Mutating a nanobody against a Hyphomicrobiales homeodomain-like protein

The target is a homeodomain-like domain-containing protein from Hyphomicrobiales.

Target sequence: MKAQPITLSEAARLELEQWMQTASPDEQVRAQCILLAAAGARNNAISETMNLSQQAVGKWRKRYADMGLEGIKEPRRGRLPKFGADTVEQVVSLRFAHRSPGEPGTSWSIRKLARTSGMSFRTVQKIVKTAANQRPNS

Starting nanobody, numbered sequentially along its chain: QVKLEESGGGLVQAGGSLRLSCAASGSTYLIKKMGWFRQAPGKEREFVADIKVVGGSTYYADSVKGRFTIYRDNYKNTVYLQMNSLKPEDTAVYYCNARGVVGDEEYWGQGTQVTVSS

A model of the two together, with the target as the first chain:
Amino acid sequence: MKAQPITLSEAARLELEQWMQTASPDEQVRAQCILLAAAGARNNAISETMNLSQQAVGKWRKRYADMGLEGIKEPRRGRLPKFGADTVEQVVSLRFAHRSPGEPGTSWSIRKLARTSGMSFRTVQKIVKTAANQRPNS
Amino acid sequence: QVKLEESGGGLVQAGGSLRLSCAASGSTYLIKKMGWFRQAPGKEREFVADIKVVGGSTYYADSVKGRFTIYRDNYKNTVYLQMNSLKPEDTAVYYCNARGVVGDEEYWGQGTQVTVSS
Repeated sequence: MKAQPITLSEAARLELEQWMQTASPDEQVRAQCILLAAAGARNNAISETMNLSQQAVGKWRKRYADMGLEGIKEPRRGRLPKFGADTVEQVVSLRFAHRSPGEPGTSWSIRKLARTSGMSFRTVQKIVKTAANQRPNS
Repeated sequence: QVKLEESGGGLVQAGGSLRLSCAASGSTYLIKKMGWFRQAPGKEREFVADIKVVGGSTYYADSVKGRFTIYRDNYKNTVYLQMNSLKPEDTAVYYCNARGVVGDEEYWGQGTQVTVSS
């Protein structure tokens, strides 16, 4: 199956290239997958080159499309960070806020929540997932 | 675009050693493997060795196995060729080569002279 090239803005491509220079080896692989896809490489060629399954290549492309750079960063640690309860509850409130049509600020993205709270993307993601599992029928 | 720059060539006595370097610059994320070819006067350019950028798998021409080692610096987009037990038959211009992911495109350096005296 032939994958269509994805289009990166010049700013997004420069961001990925610059970030790669200081990223971890695994993060470099993920960024390279995105850059190669944008350059027109098929998923099977990316998969072979990067020693990833085509499913993994597709995963990183989708996460980047959904979350930008934050979607491909590694977590800091494998445990939940220790934050004050107010900060965690604020993140949950913003993530699951129900808003009327036309109001600015639908549900906040994980990336926006991370920037605003000062927590890592992975930390916010875990907080949100935990809260979603505890909420009735979301 | 990718640019390749070789260095490390020179004159050495038979039995001696040299290390060649090739630094890649530009859009280096395009490169899937790097390697070396050589061309002696009046002969066809021939493959010497290559290494995959990811995973580090290496492949060598039979004429250099056991004497030459290719390896890569993960931090600098640089590949090296350690050449031991050099023979006069190894005398050639050595060219760095890279292969791209998108269309299997080739990139070539300008070459570096290696001369092995008897």

All structures and changes in binding described here come from computation, not from measurement.

Consider V102Y, which is predicted to worsen binding greatly. In the starting design, V102 in the binder's CDR3 rests against the target's A39 and A41, where a helix gives way to a loop. With tyrosine there, the complex cannot be modelled reliably. Alanines offer a small nonpolar surface close to the backbone, which plausibly suits valine better than a large ring. The starting design remains the running best.

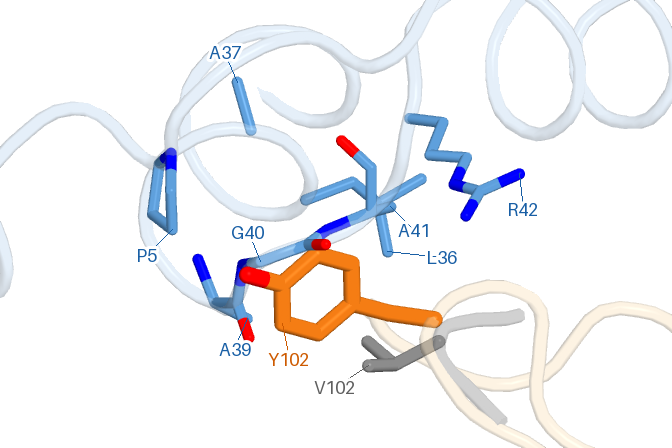
V102Y laid onto the earlier pose near the target's A39, G40 and A41, with the old side chain gray, the new one orange and target residues blue. These views use one predicted model apiece and draw its polar contacts as dashes; some don't hold up in repeat predictions, and the text doesn't count them.

The next change is G55N, and its predicted effect is a looser hold on the target. G55, in the binder's CDR2, only grazes the target's loop residue N51. Two asparagines could in principle form a hydrogen bond, but the mutant has no dependable pose in which to look for one, so the cause of the loss is unclear. Glycine stays.

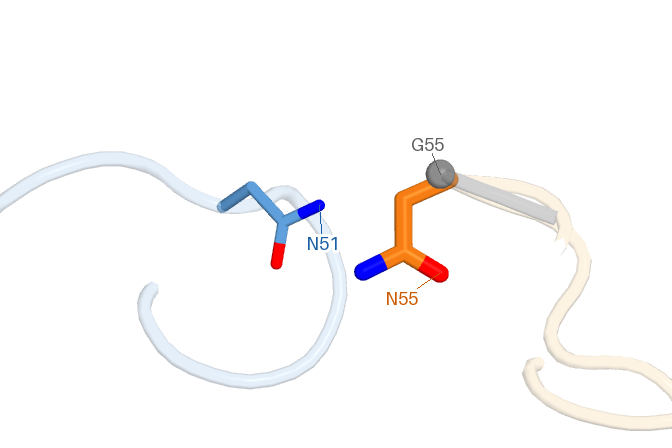
G55N laid onto the earlier pose beside the target's N51.

The computed outcome of Y29W is a more stable complex. Y29, in the binder's CDR1, lies against the target's helical residues E17, Q32 and L35, with a backbone hydrogen bond to Q32. Tryptophan keeps all of this, extends to L36 and A39, and adds a hydrogen bond to E17. The pose shifts, and the binder's V102 now also meets the target's G40. Tryptophan seems well matched to this patch, since its broad ring can cover nonpolar side chains while its ring NH can donate to a glutamate. This mutant becomes the running best.

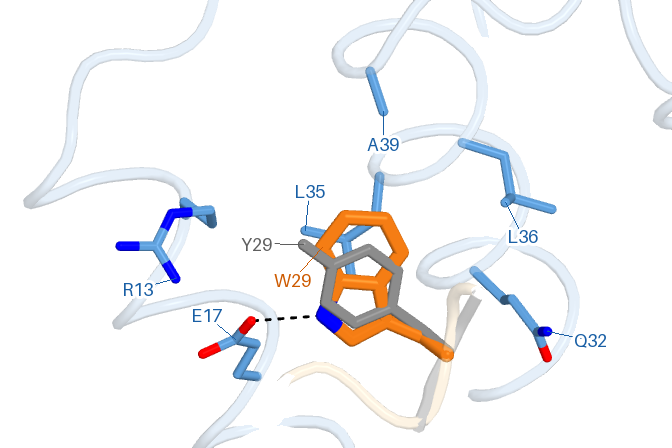
Y29W with the target's E17, Q32, L35, L36 and A39.

Consider V102I, which tends to weaken binding in the prediction. The binder's V102 now sits against the target's A39, G40 and A41, whereas isoleucine retains only A41, in a shifted pose. Although it is just one carbon larger, it apparently cannot settle as closely into this turn. Valine is retained.

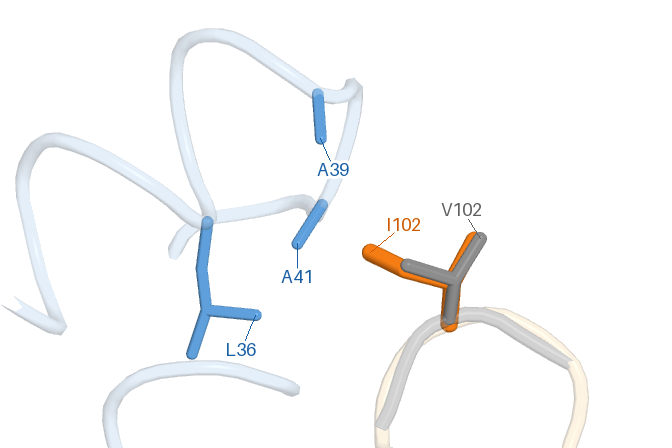
V102I, with the old binder laid onto the new pose, near the target's L36, A39 and A41.

With the change G55I, the modelled grip on the target is tighter. The binder's glycine has no steady contact in the running best, while isoleucine leans on the target's N51. The pose adjusts, and K32 in the binder's CDR1 regains a contact with the target's T49 that it had in the starting design. Since asparagine fared poorly here, simply having a side chain is not enough. The benefit may come from a branched, nonpolar group lying against N51, from the adjusted pose, or from both. G55I joins Y29W in the running best.

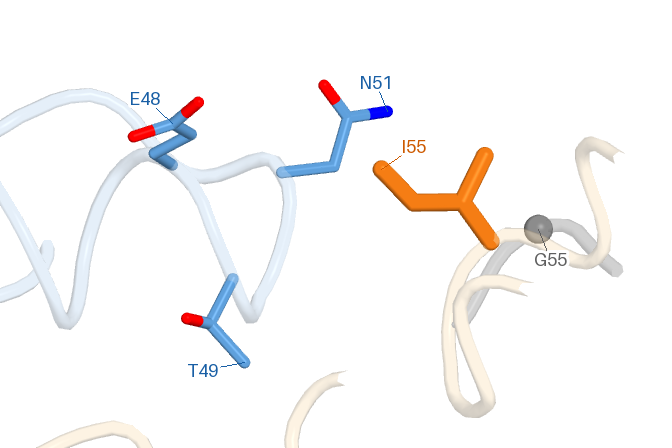
G55I with the target's E48, T49 and N51.

The predicted outcome of L30A is a destabilized complex. L30, in the binder's CDR1, only brushes the target's L36 and A39. Alanine keeps a faint touch on L36 alone, and the contact between the binder's K32 and the target's T49 disappears. Leucine may help shape its own loop, which would explain why so lightly engaged a residue matters. It is kept.

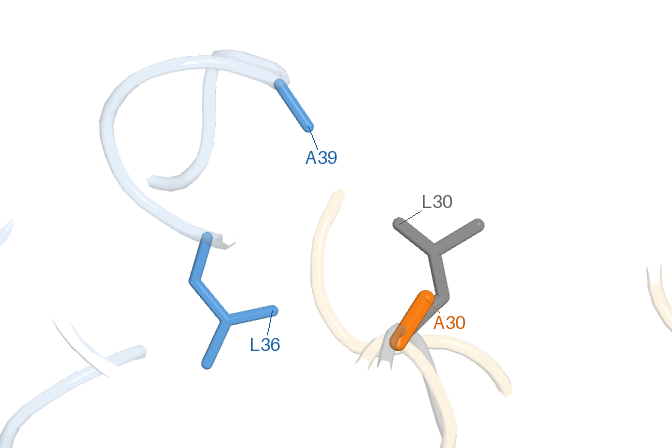
L30A near the target's L36 and A39.

Consider W29S, which is expected to worsen binding severely. The binder's W29 spans the target's E17, Q32, L35, L36 and A39, and with serine no convincing pose emerges. Serine can form hydrogen bonds, but it is probably too short to replace the one to E17, and it offers little surface to the leucines. Tryptophan stays.

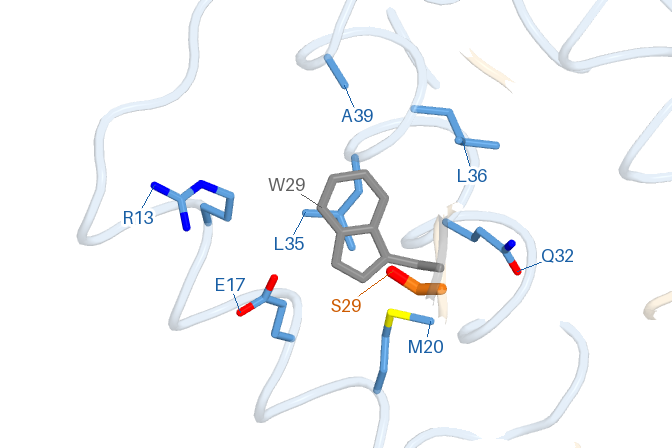
W29S laid onto the earlier pose near the target's E17, Q32, L35, L36 and A39.

The change L30F gives a far looser predicted hold. The light touch of the binder's L30 on the target's L36 and A39 might look like room to grow, yet with phenylalanine the placement of the binder becomes uncertain. Together with L30A, this suggests a position sensitive to size and shape, where a rigid ring may disturb the loop that carries W29. The running best keeps leucine.

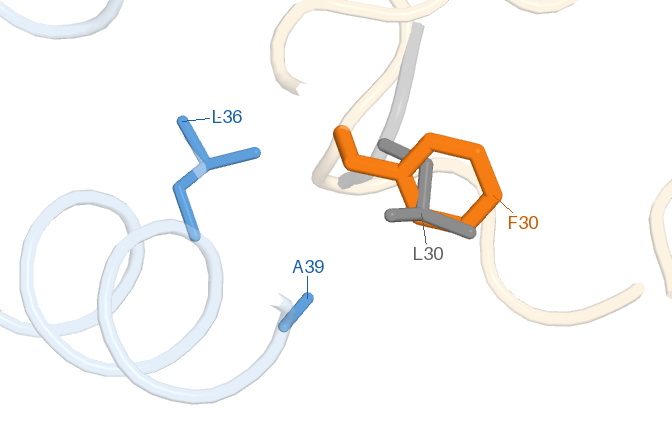
L30F laid onto the earlier pose near the target's L36 and A39.

For V102A, the computed outcome is a much less stable complex. The binder's valine covers the target's A39, G40 and A41, and trimming it to alanine leaves no trustworthy pose. Alanine presumably falls short of this surface. As tyrosine and isoleucine also lose ground, the site appears to favor a narrow range of sizes, and valine remains.

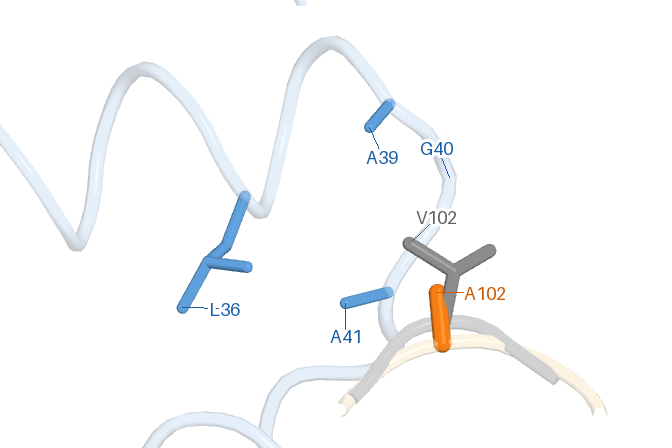
V102A with the target's L36, A39, G40 and A41.

Consider V54L, which is predicted to weaken binding sharply. V54, in the binder's CDR2, rests on the target's helical M50. Leucine still reaches M50, but the pose moves and the binder's K32 loses the target's T49. Leucine branches one carbon farther from the backbone than valine, so it may nudge the binder out of place, though these contacts hardly account for so large a loss. The mutation is dropped.

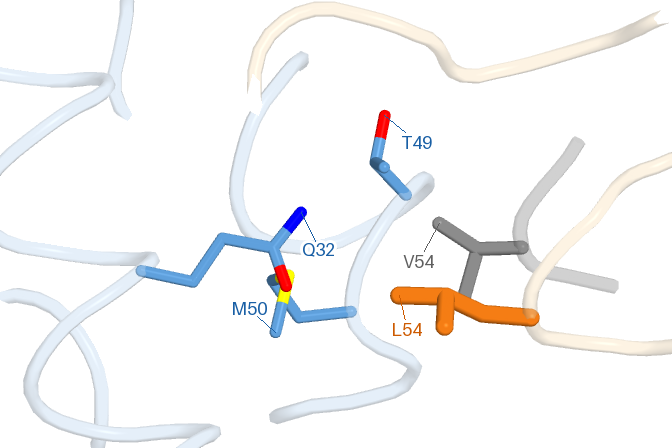
V54L with the target's Q32, T49 and M50.

The change V101T tightens the binder's predicted hold. V101, in the binder's CDR3, nestles against the target's helical residues L36, A45 and T49. Threonine keeps those contacts and adds a hydrogen bond to T49. It has nearly the shape of valine, with a hydroxyl in place of one methyl group, so the gain probably comes from pairing with a polar neighbor without upsetting the fit. The running best now carries Y29W, G55I and V101T.

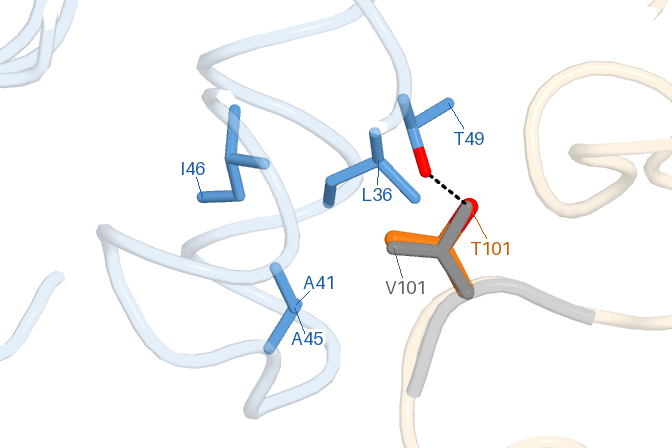
V101T, with the old binder laid onto the new pose, among the target's L36, A45 and T49.

The modelled outcome of W29R is a greatly destabilized complex. Arginine might be expected to form a salt bridge with the target's E17, which accepts a hydrogen bond from the binder's W29, but the mutant finds no reliable pose. A flexible, charged side chain is likely a poor substitute for a flat ring over the target's L35, L36 and A39. Tryptophan is kept.

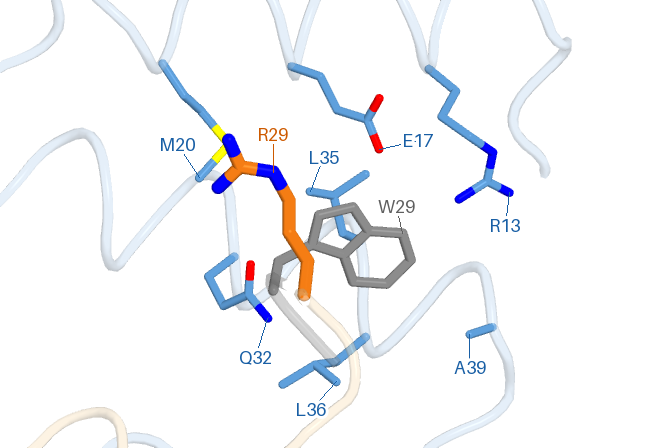
W29R with the target's E17, Q32, L35, L36 and A39.

Consider V54I, which tends to leave predicted binding about where it was. Isoleucine preserves the binder's contact with the target's M50 and also reaches T49, without a clear benefit. Like valine, and unlike leucine, it branches at the first side-chain carbon, which may be why it is tolerated. The running best keeps valine.

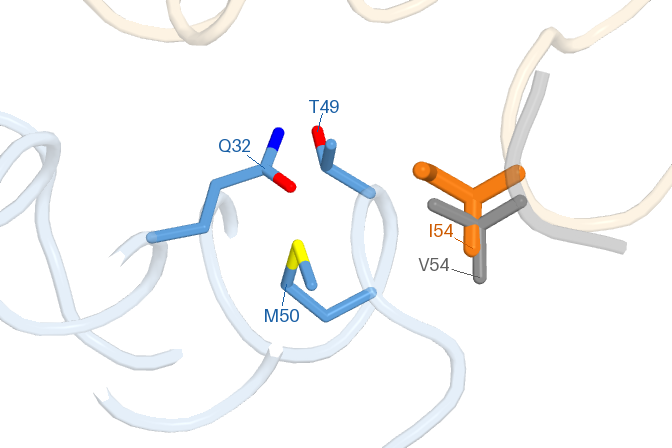
V54I with the target's Q32, T49 and M50.

After the change G56S, the computed hold is neither appreciably tighter nor looser. Neither glycine nor serine at this position in the binder's CDR2 makes a lasting contact with the target, so the added hydroxyl seems to have nothing to contribute. The mutation is not carried forward.

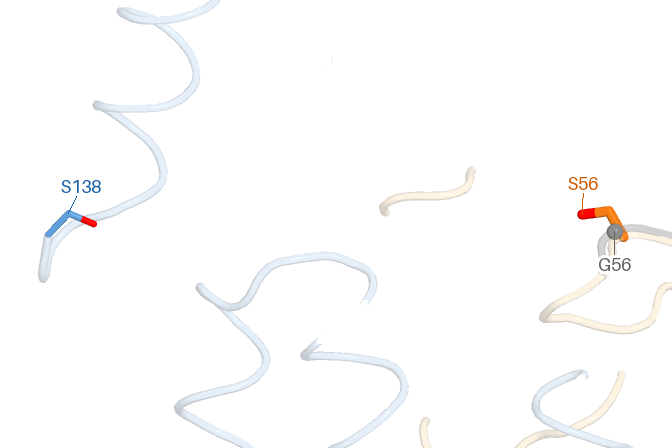
G56S with the target's S138.

The predicted outcome of T101Y is a large loss of stability in the complex. The binder's T101 fits against the target's L36, A45 and T49 and hydrogen-bonds to T49, whereas the tyrosine mutant cannot be placed with confidence. Tyrosine also has a hydroxyl, but at the far end of a bulky ring, probably too much for a space that accommodates valine or threonine. Threonine stays.

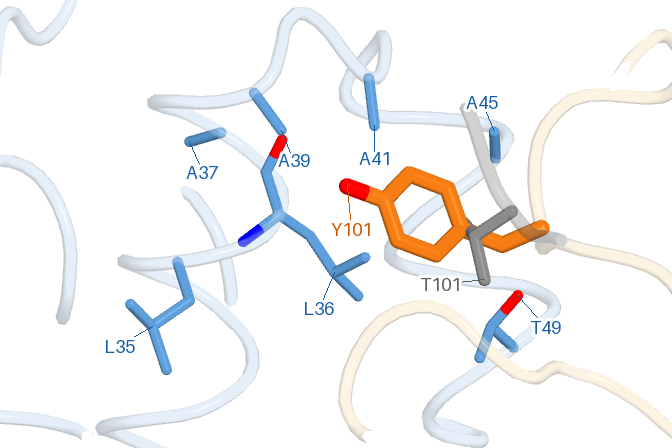
T101Y laid onto the earlier pose near the target's L36, A45 and T49.

Consider V102Y again, now alongside W29, I55 and T101, where it is predicted to worsen binding greatly. In place of the binder's valine lying against the target's A39, G40 and A41, there is once more no credible pose. The gains elsewhere do not rescue the mutation, which suggests a local mismatch in size. Valine remains.

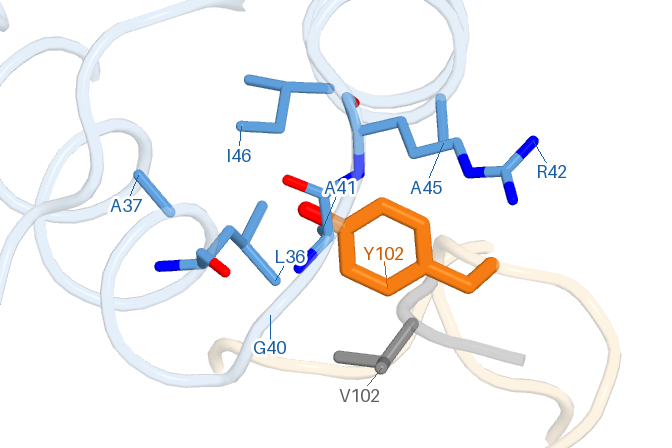
V102Y laid onto the earlier pose near the target's L36, G40, A41 and R42.

The change W29L leaves the modelled hold on the target far looser. Leucine keeps the packing and backbone hydrogen bond with the target's Q32 and picks up M20, but gives up E17, L35, L36 and A39. The binder's neighboring L30 now presses on L36 and A39, which does not make up the difference. Nonpolar character alone seems insufficient, since leucine has neither the breadth of tryptophan nor its hydrogen-bond donor. The running best is unchanged.

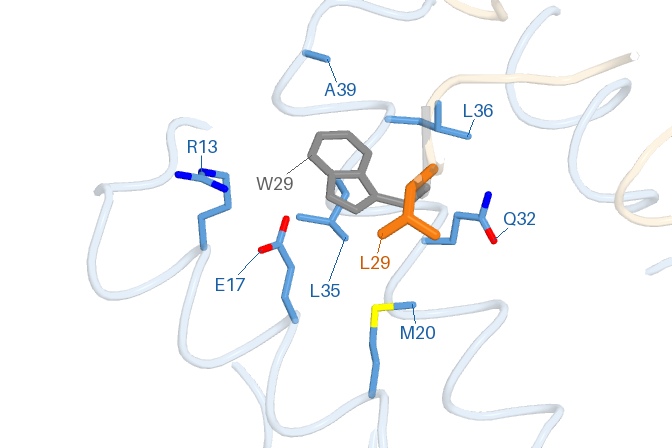
W29L with the target's E17, M20, Q32, L35, L36 and A39.

The best design overall combines Y29W, G55I and V101T. It is predicted to bind far better than the starting nanobody, and its interface is modelled with confidence.

Final sequence: QVKLEESGGGLVQAGGSLRLSCAASGSTWLIKKMGWFRQAPGKEREFVADIKVVIGSTYYADSVKGRFTIYRDNYKNTVYLQMNSLKPEDTAVYYCNARGTVGDEEYWGQGTQVTVSS

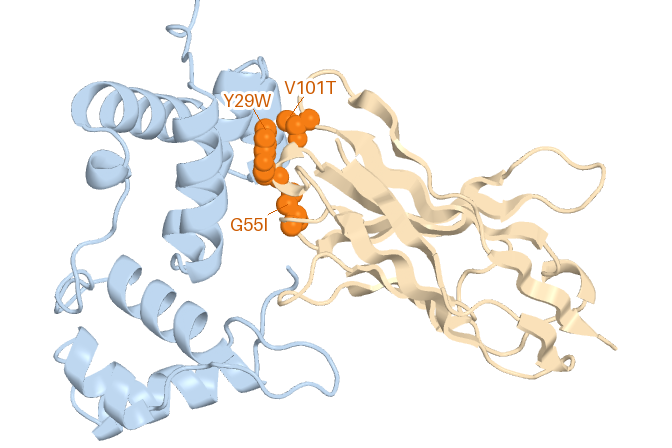
The whole final complex, with the target pale blue, the binder pale orange and the side chains at 29, 55 and 101, which differ from the start, as orange spheres.

Against this target, the predictions favor a broad aromatic side chain at binder position 29, best of all tryptophan, which covers the target's Q32, L35, L36 and A39 and hydrogen-bonds to E17. In CDR3 they favor compact, branched residues: threonine at 101 to fit against the target's L36 and A45 and bond with T49, and valine at 102 for the turn formed by A39, G40 and A41. In CDR2 they favor valine or isoleucine at 54 against the target's M50, and isoleucine at 55 against N51. The binder's K32 completes the interface at the target's T49, and L30 is worth keeping despite its light contact, while serine at 56 makes little difference.

The predictions disfavor serine, arginine or leucine at binder position 29, aromatic rings at 30, 101 or 102, leucine at 54 and asparagine at 55. They also disfavor shrinking 30 or 102 to alanine, or enlarging 102 even to isoleucine. What they reward is a close match in shape, with hydrogen bonds added where the existing packing is preserved.